# Fitting a minibinder to a SnoaL-like domain

How does a small helical protein grip a surface that mixes aromatic rings, exposed loop backbone and charges of both signs? Rings need close nonpolar cover, while polar groups need partners that repay the loss of their surrounding water. Here an 89-residue minibinder meets that problem on a SnoaL-like domain-containing protein from Actinomycetes.

Target sequence: MTTPSVPEPVASFIEHVNAHDEGAFLDAFVAEGVVDDWGRTFTGRAAIKTWSDKEFIGSRGTLTVEEVDVAGSTVTVVGDWRSNHANGRSRFVFDVDGDKIASMTIREG

Starting binder: MLEAEEFLKEGKETVLKESEEEPLSYGDVMRMLVKAGKRYDPGIPEEELVAFIRSFLKKYGFEEKDDAEKLKLIHFILEEFVKAVKKKQ

Every structure and binding outcome here is computed, with nothing measured in an experiment. Each new design makes substitutions in the working design, meaning the best binder so far.

## V50Y

Binder V50, in helix 3, rests against target W38 and R107. Does a tyrosine ring suit these neighbours?

Predicted affinity falls sharply, so valine stays. Y50 touches the same residues, but binder Y26 loses its packing and backbone hydrogen bond with target W38. Although new polar contacts appear elsewhere, the larger side chain probably shifts the binder out of a close fit.

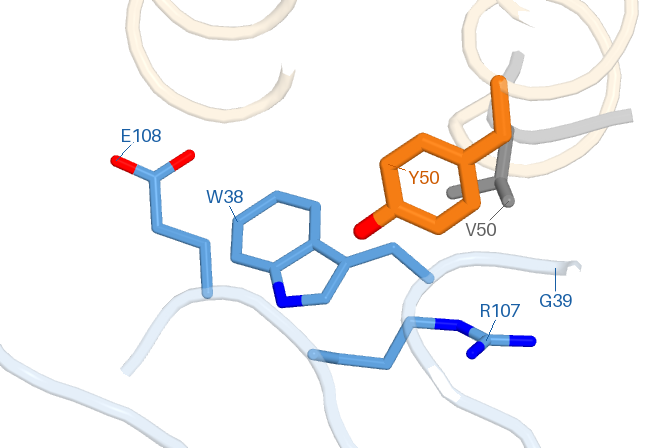
V50Y beside target W38 and R107, with the old side chain gray, the new one orange and target residues blue. Dashes in these pictures mark polar contacts in a single prediction; only those that persist from model to model count as bonds in the text.

## E46D+V50F+E63R

In helix 3, binder E46 forms a salt bridge with target R91, and V50 touches target W38 and R107. Binder loop residue E63 pairs with target R40 but lies near target E55. What follows from a shorter acid, an aromatic ring and a reversed charge?

The combination is predicted to be very harmful and is dropped. No reliable bound arrangement emerges. Crowding at position 50 would echo V50Y, but disrupted salt bridges could also contribute.

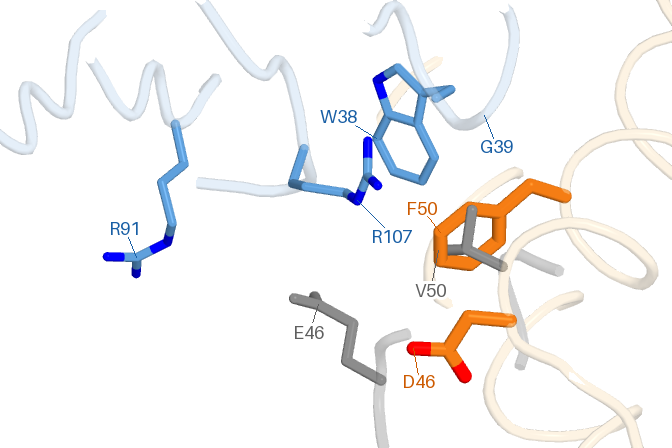
V50F and E46D with target W38, R91 and R107.

## M30I

Binder M30, in helix 2, lies against target W38. Can isoleucine, also hydrophobic, do the same job?

Predicted affinity decreases, and methionine is retained. I30 still meets W38, and binder G27 gains a backbone hydrogen bond to target H85, but binder Y26 and R31 lose their packing against target W38 and E108, respectively. A branched side chain may fit the ring less well than flexible methionine.

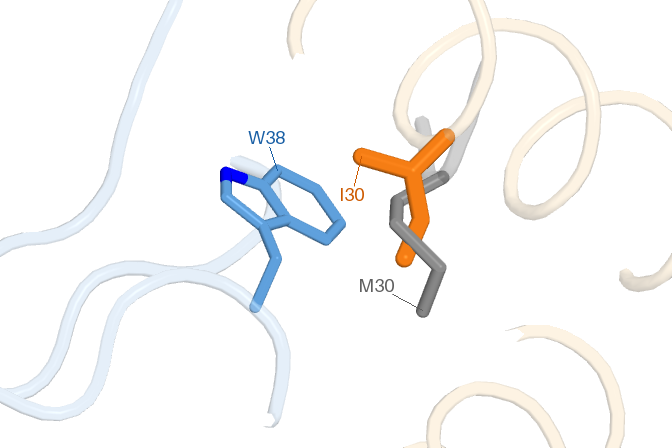
M30I next to target W38.

## M30L

Leucine branches one carbon farther from the backbone than isoleucine. How does it fare in place of binder M30 against target W38?

Predicted affinity falls steeply, and the design is set aside. The binder cannot be placed with confidence. Together with M30I, this suggests that methionine's unbranched shape and reach matter beyond its hydrophobicity.

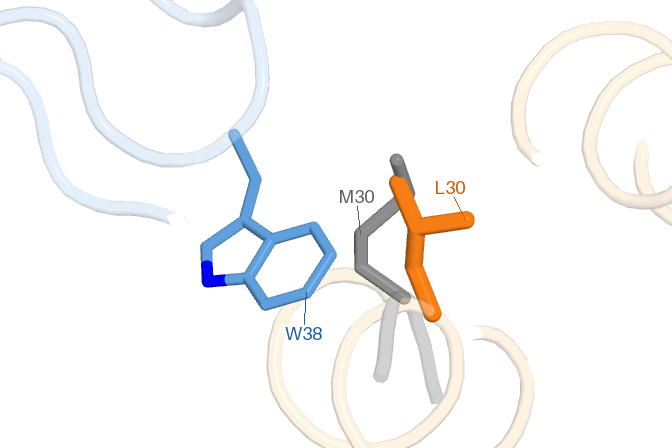
M30L next to target W38.

## V50Q

Binder V50 touches both the ring of target W38 and the charged target R107. Would polar glutamine suit this mixed setting?

The substitution is predicted to be strongly harmful, so V50 remains. There is no dependable complex to inspect, but every replacement tried here is larger than valine, which points to a preference for a compact, nonpolar group.

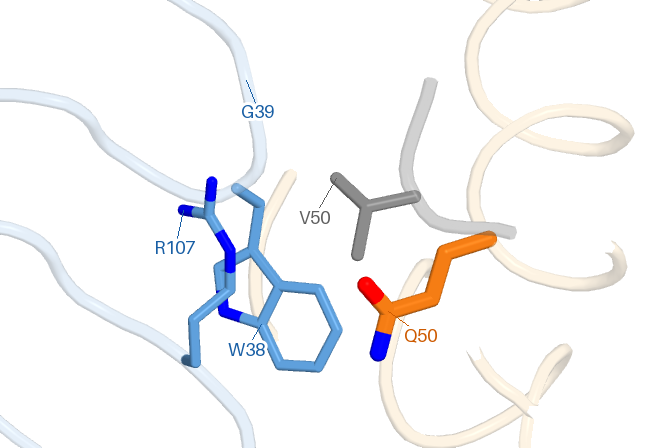
V50Q among target W38, G39 and R107.

## D28N

Binder D28, in helix 2, contacts target A86 and hydrogen-bonds to the backbone of target N87. What happens when its acid becomes an amide?

Predicted affinity rises, and D28N enters the working design. N28 keeps both contacts, while binder E22 gains a hydrogen bond to target N87 and binder R31 stops packing against target E108. A neutral group is probably cheaper to shield from water beside this loop than a carboxylate.

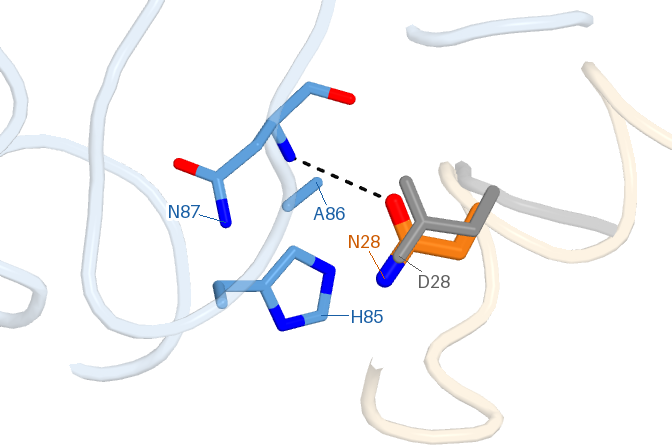
D28N beside target H85, A86 and N87.

## R31Q

In helix 2, binder R31 now touches target W38 and G88 and hydrogen-bonds to target S90 and the N87 backbone. Can glutamine stand in for it?

The exchange is predicted to be harmless, though without a gain it is not adopted. Q31 keeps only the W38 contact. Arginine's hydrogen bonds may do little more than replace those it would make with water.

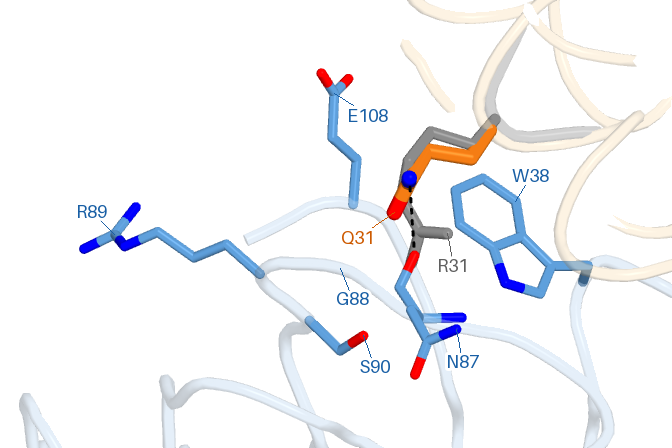
R31Q with target W38, N87, G88 and S90.

## R31N+V34L+K35M

Along helix 2, binder R31 reaches target W38, N87, G88 and S90, binder V34 touches W38, and binder K35 forms a salt bridge with target E108. What if both charges go and position 34 grows to leucine?

Predicted affinity decreases greatly, and none of these substitutions is kept. The binder's placement becomes uncertain, so the effects of lost charge and altered packing around W38 cannot be separated.

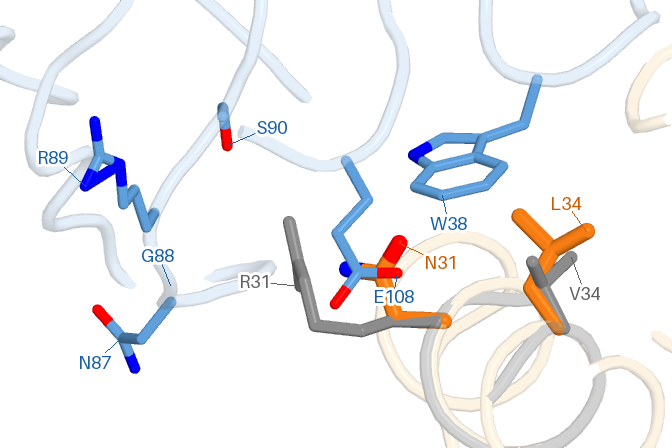
R31N and V34L laid onto the earlier design's pose, near target W38, S90 and E108.

## E22Q+G27R+R54N

Binder loop residue E22 hydrogen-bonds to target N87, and G27 in helix 2 only grazes target W38 and H85. Binder R54, in helix 3, lies against target G39 and the similarly charged R40. How does redistributing these charges work out?

The set is predicted to be harmful and is discarded. R27 packs against target D37 and W38, forms a salt bridge with D37 and hydrogen-bonds to the target E55 backbone. Q22 scarcely reaches N87, and N54 trades its packing for a hydrogen bond to the W38 backbone. Losses at one position could be masking gains at another.

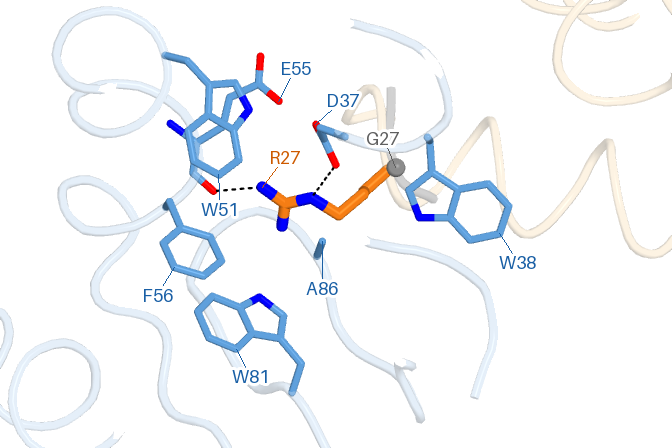
G27R with target D37, W38 and E55.

## S25Q

Binder S25, in a loop, sits against target H85 and hydrogen-bonds to its backbone. Is a longer polar side chain useful here?

Predicted affinity falls, leaving serine in place. Q25 still touches and hydrogen-bonds to H85, though no longer to its backbone. Binder E22, N28 and R31 lose contacts with target N87, A86 and G88, respectively, while R31 gains a salt bridge with target E108. The extra length may nudge the binder away from this stretch.

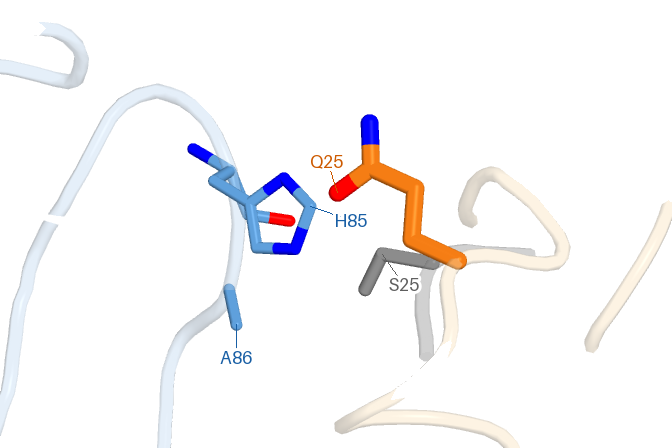
S25Q beside target H85 and A86.

## N28L

Binder N28 touches target A86 and bonds to the target N87 backbone. What does leucine, whose side chain cannot hydrogen-bond, do here?

Predicted affinity is about unchanged, and N28 stays. L28 has no persistent target contact, and hydrogen bonds from binder E22 and S25 also disappear. Those bonds seem dispensable, so the benefit of D28N probably comes from removing the negative charge.

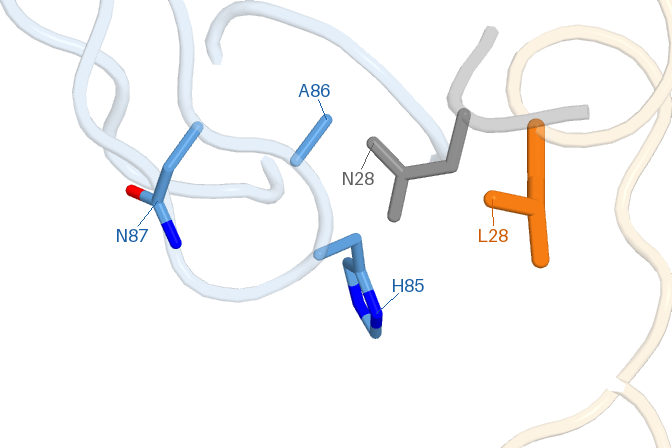
N28L beside target H85, A86 and N87.

## R31L

Binder R31 combines packing against target W38 and G88 with hydrogen bonds to target N87 and S90. Is purely nonpolar leucine enough?

Predicted affinity holds roughly steady, and the working design keeps arginine. L31 rests against target W38 and E108. As with glutamine, contact with the tryptophan survives, and it may be the useful part of this position's role.

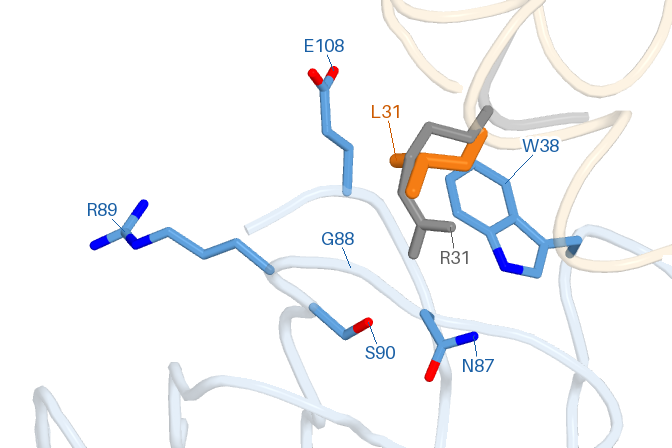
R31L with target W38, S90 and E108.

## G27R+V34Y+F52L

In helix 2, binder G27 hardly reaches target W38 and H85, while V34 touches W38. Binder F52, in helix 3, has no lasting target contact. What comes of enlarging the first two and shrinking the third?

Predicted affinity increases, and all three substitutions are carried forward. R27 again lies against target D37 and W38, pairs with the D37 charge and bonds to the target E55 backbone. Y34 spans target W38 and E108, binder R31 gains packing against E108, and L52 stays off the target. Fuller cover of W38 and the new salt bridge are plausible causes, but no substitution is isolated, and G27R also belongs to an earlier set that fares poorly.

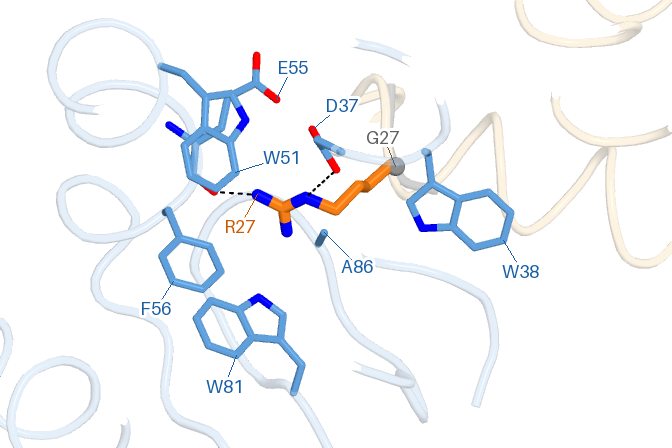
G27R with target D37, W38 and E55.

## L2M

Binder L2 sits in a loop at the start of the chain, without stable contact with the target. Does methionine there make any difference?

It is predicted to be helpful, and L2M joins the working design. M2 makes no steady contact either. Binder R31 gains a hydrogen bond to the target R89 backbone, but the contacts do not explain how this distant substitution helps.

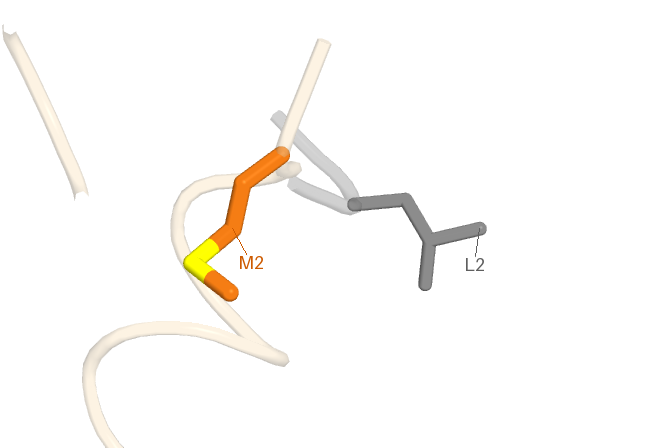
L2M, with the old binder laid onto the new pose and no target residue close enough to draw.

## R31Q alongside R27 and Y34

Binder R31 now touches target W38, G88 and E108, bonds to target S90 and the R89 backbone, and forms a salt bridge with E108. How does glutamine compare in this setting?

There is little change in predicted affinity, so R31 remains. Q31 touches W38 and bonds to the target N87 backbone, while binder R27 loses packing against target D37. Even this richer arginine network appears replaceable.

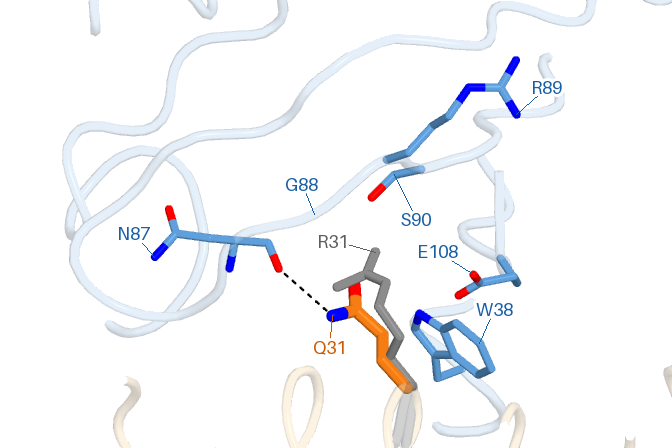
R31Q with target W38, N87, R89 and E108.

## A51S

Binder A51 follows V50 in helix 3 but has no consistent target contact. Does adding a hydroxyl matter?

Serine is predicted to be harmless, offering no reason to replace alanine. S51 does not engage the target either, which probably explains the tolerance.

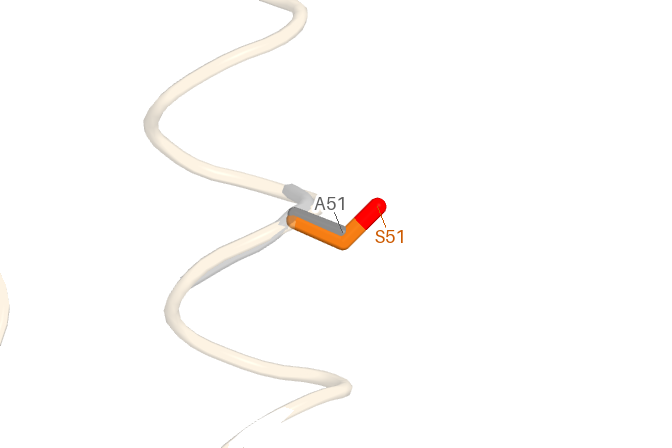
A51S, with no target residue near enough to show.

## K35R

Binder K35, in helix 2, lies against target E108 in a salt bridge. What changes if arginine supplies the charge?

Predicted affinity stays about level, and lysine is kept. R35 makes the same packing contact and salt bridge, suggesting that either positive group can serve.

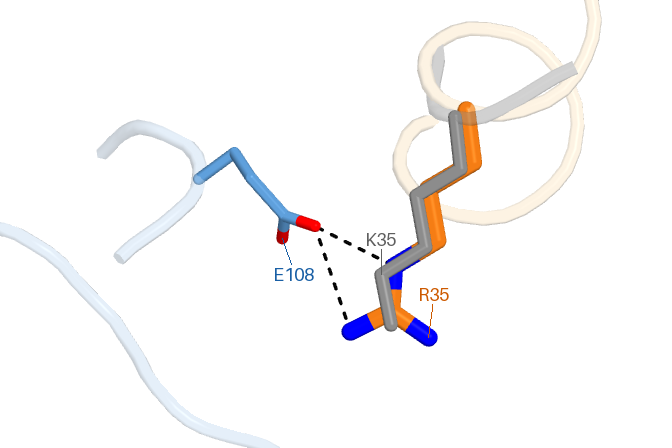
K35R beside target E108.

## M30E

Binder M30 rests against target W38. Can glutamate, similar in length but charged, take its place?

This substitution is predicted to be severely harmful and is rejected. No trustworthy bound structure results. Burying a carboxylate against the ring would probably be costly, so position 30 seems to need nonpolar character as well as methionine's shape.

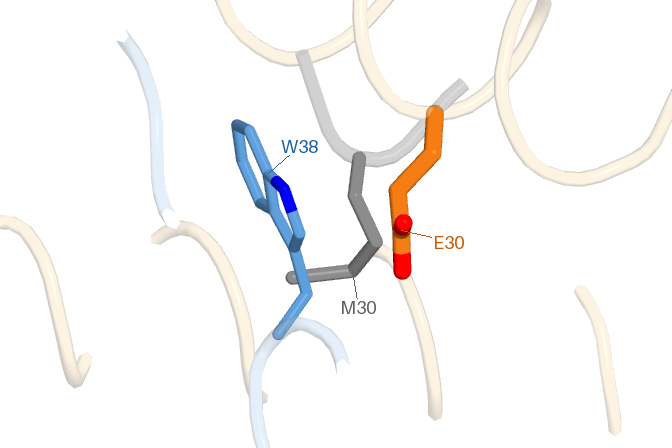
M30E next to target W38.

## R31Q+K35R+K88R

Binder R31 and K35 both pair with target E108, and R31 also contacts target W38, G88, R89 and S90. Binder K88, in helix 4, has no regular target contact. How do R31Q and K35R behave together with K88R?

Predicted affinity decreases, so the working design stands. Q31 touches only W38, R35 keeps the salt bridge, and R88 stays off the target. Binder R27 and R54 lose packing against target D37 and G39, respectively. Small costs of individually tolerated substitutions may add up, although K88R, never tried alone, could also contribute.

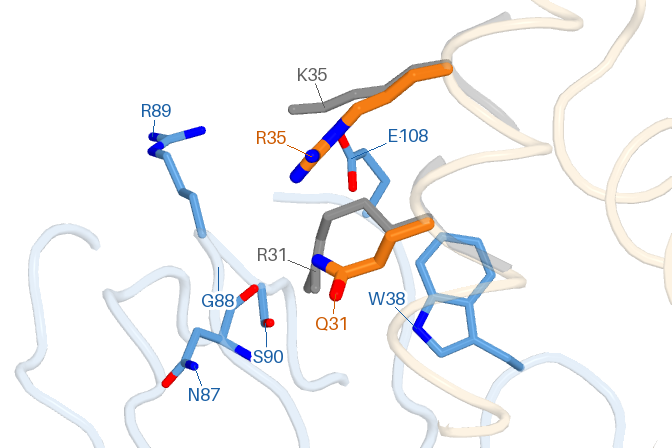
R31Q and K35R with target W38, S90 and E108.

## What this target wants from a binder

The best design overall carries L2M+G27R+D28N+V34Y+F52L. Its predicted affinity is far above that of the start, and its interface is modelled with confidence.

Final binder: MMEAEEFLKEGKETVLKESEEEPLSYRNVMRMLYKAGKRYDPGIPEEELVALIRSFLKKYGFEEKDDAEKLKLIHFILEEFVKAVKKKQ

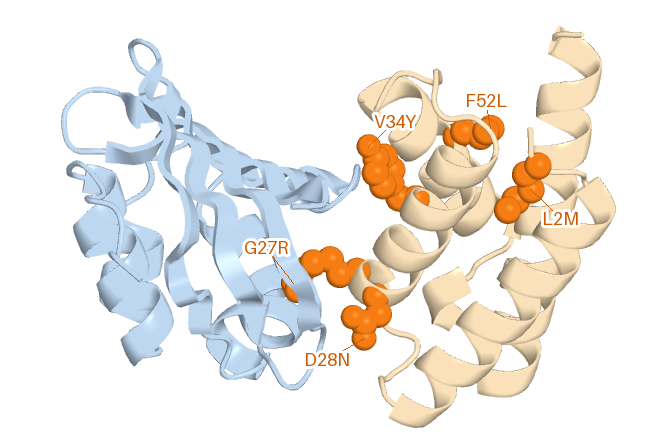
The final complex, with the target pale blue, the binder pale orange and side chains that differ from the start as orange spheres.

The predictions favor a close fit around target W38, supplied by binder Y26, R27, M30, R31, Y34 and V50. The clearest preferences are for flexible, nonpolar methionine at 30 and compact valine at 50. Branching or negative charge at 30, and aromatic or longer polar groups at 50, are best avoided. Arginine at 27, reaching target D37, and tyrosine at 34 are favored as a set with L52.

Beside target H85, A86 and N87, the predictions prefer small serine to glutamine at binder position 25, and a neutral residue to aspartate at 28. Binder position 31 accepts arginine, glutamine or leucine, all of which reach W38, though substitutions tolerated singly need checking in combination.

Around this centre, the modelled charges are complementary: binder K35 meets target E108, and binder E46, E47 and E63 meet target R91, R107 and R40, respectively. Lysine or arginine serves at 35. The acids are never changed alone, so keeping them is prudent, but their individual worth is unknown. Methionine at binder position 2 is also favored, for reasons the interface does not reveal.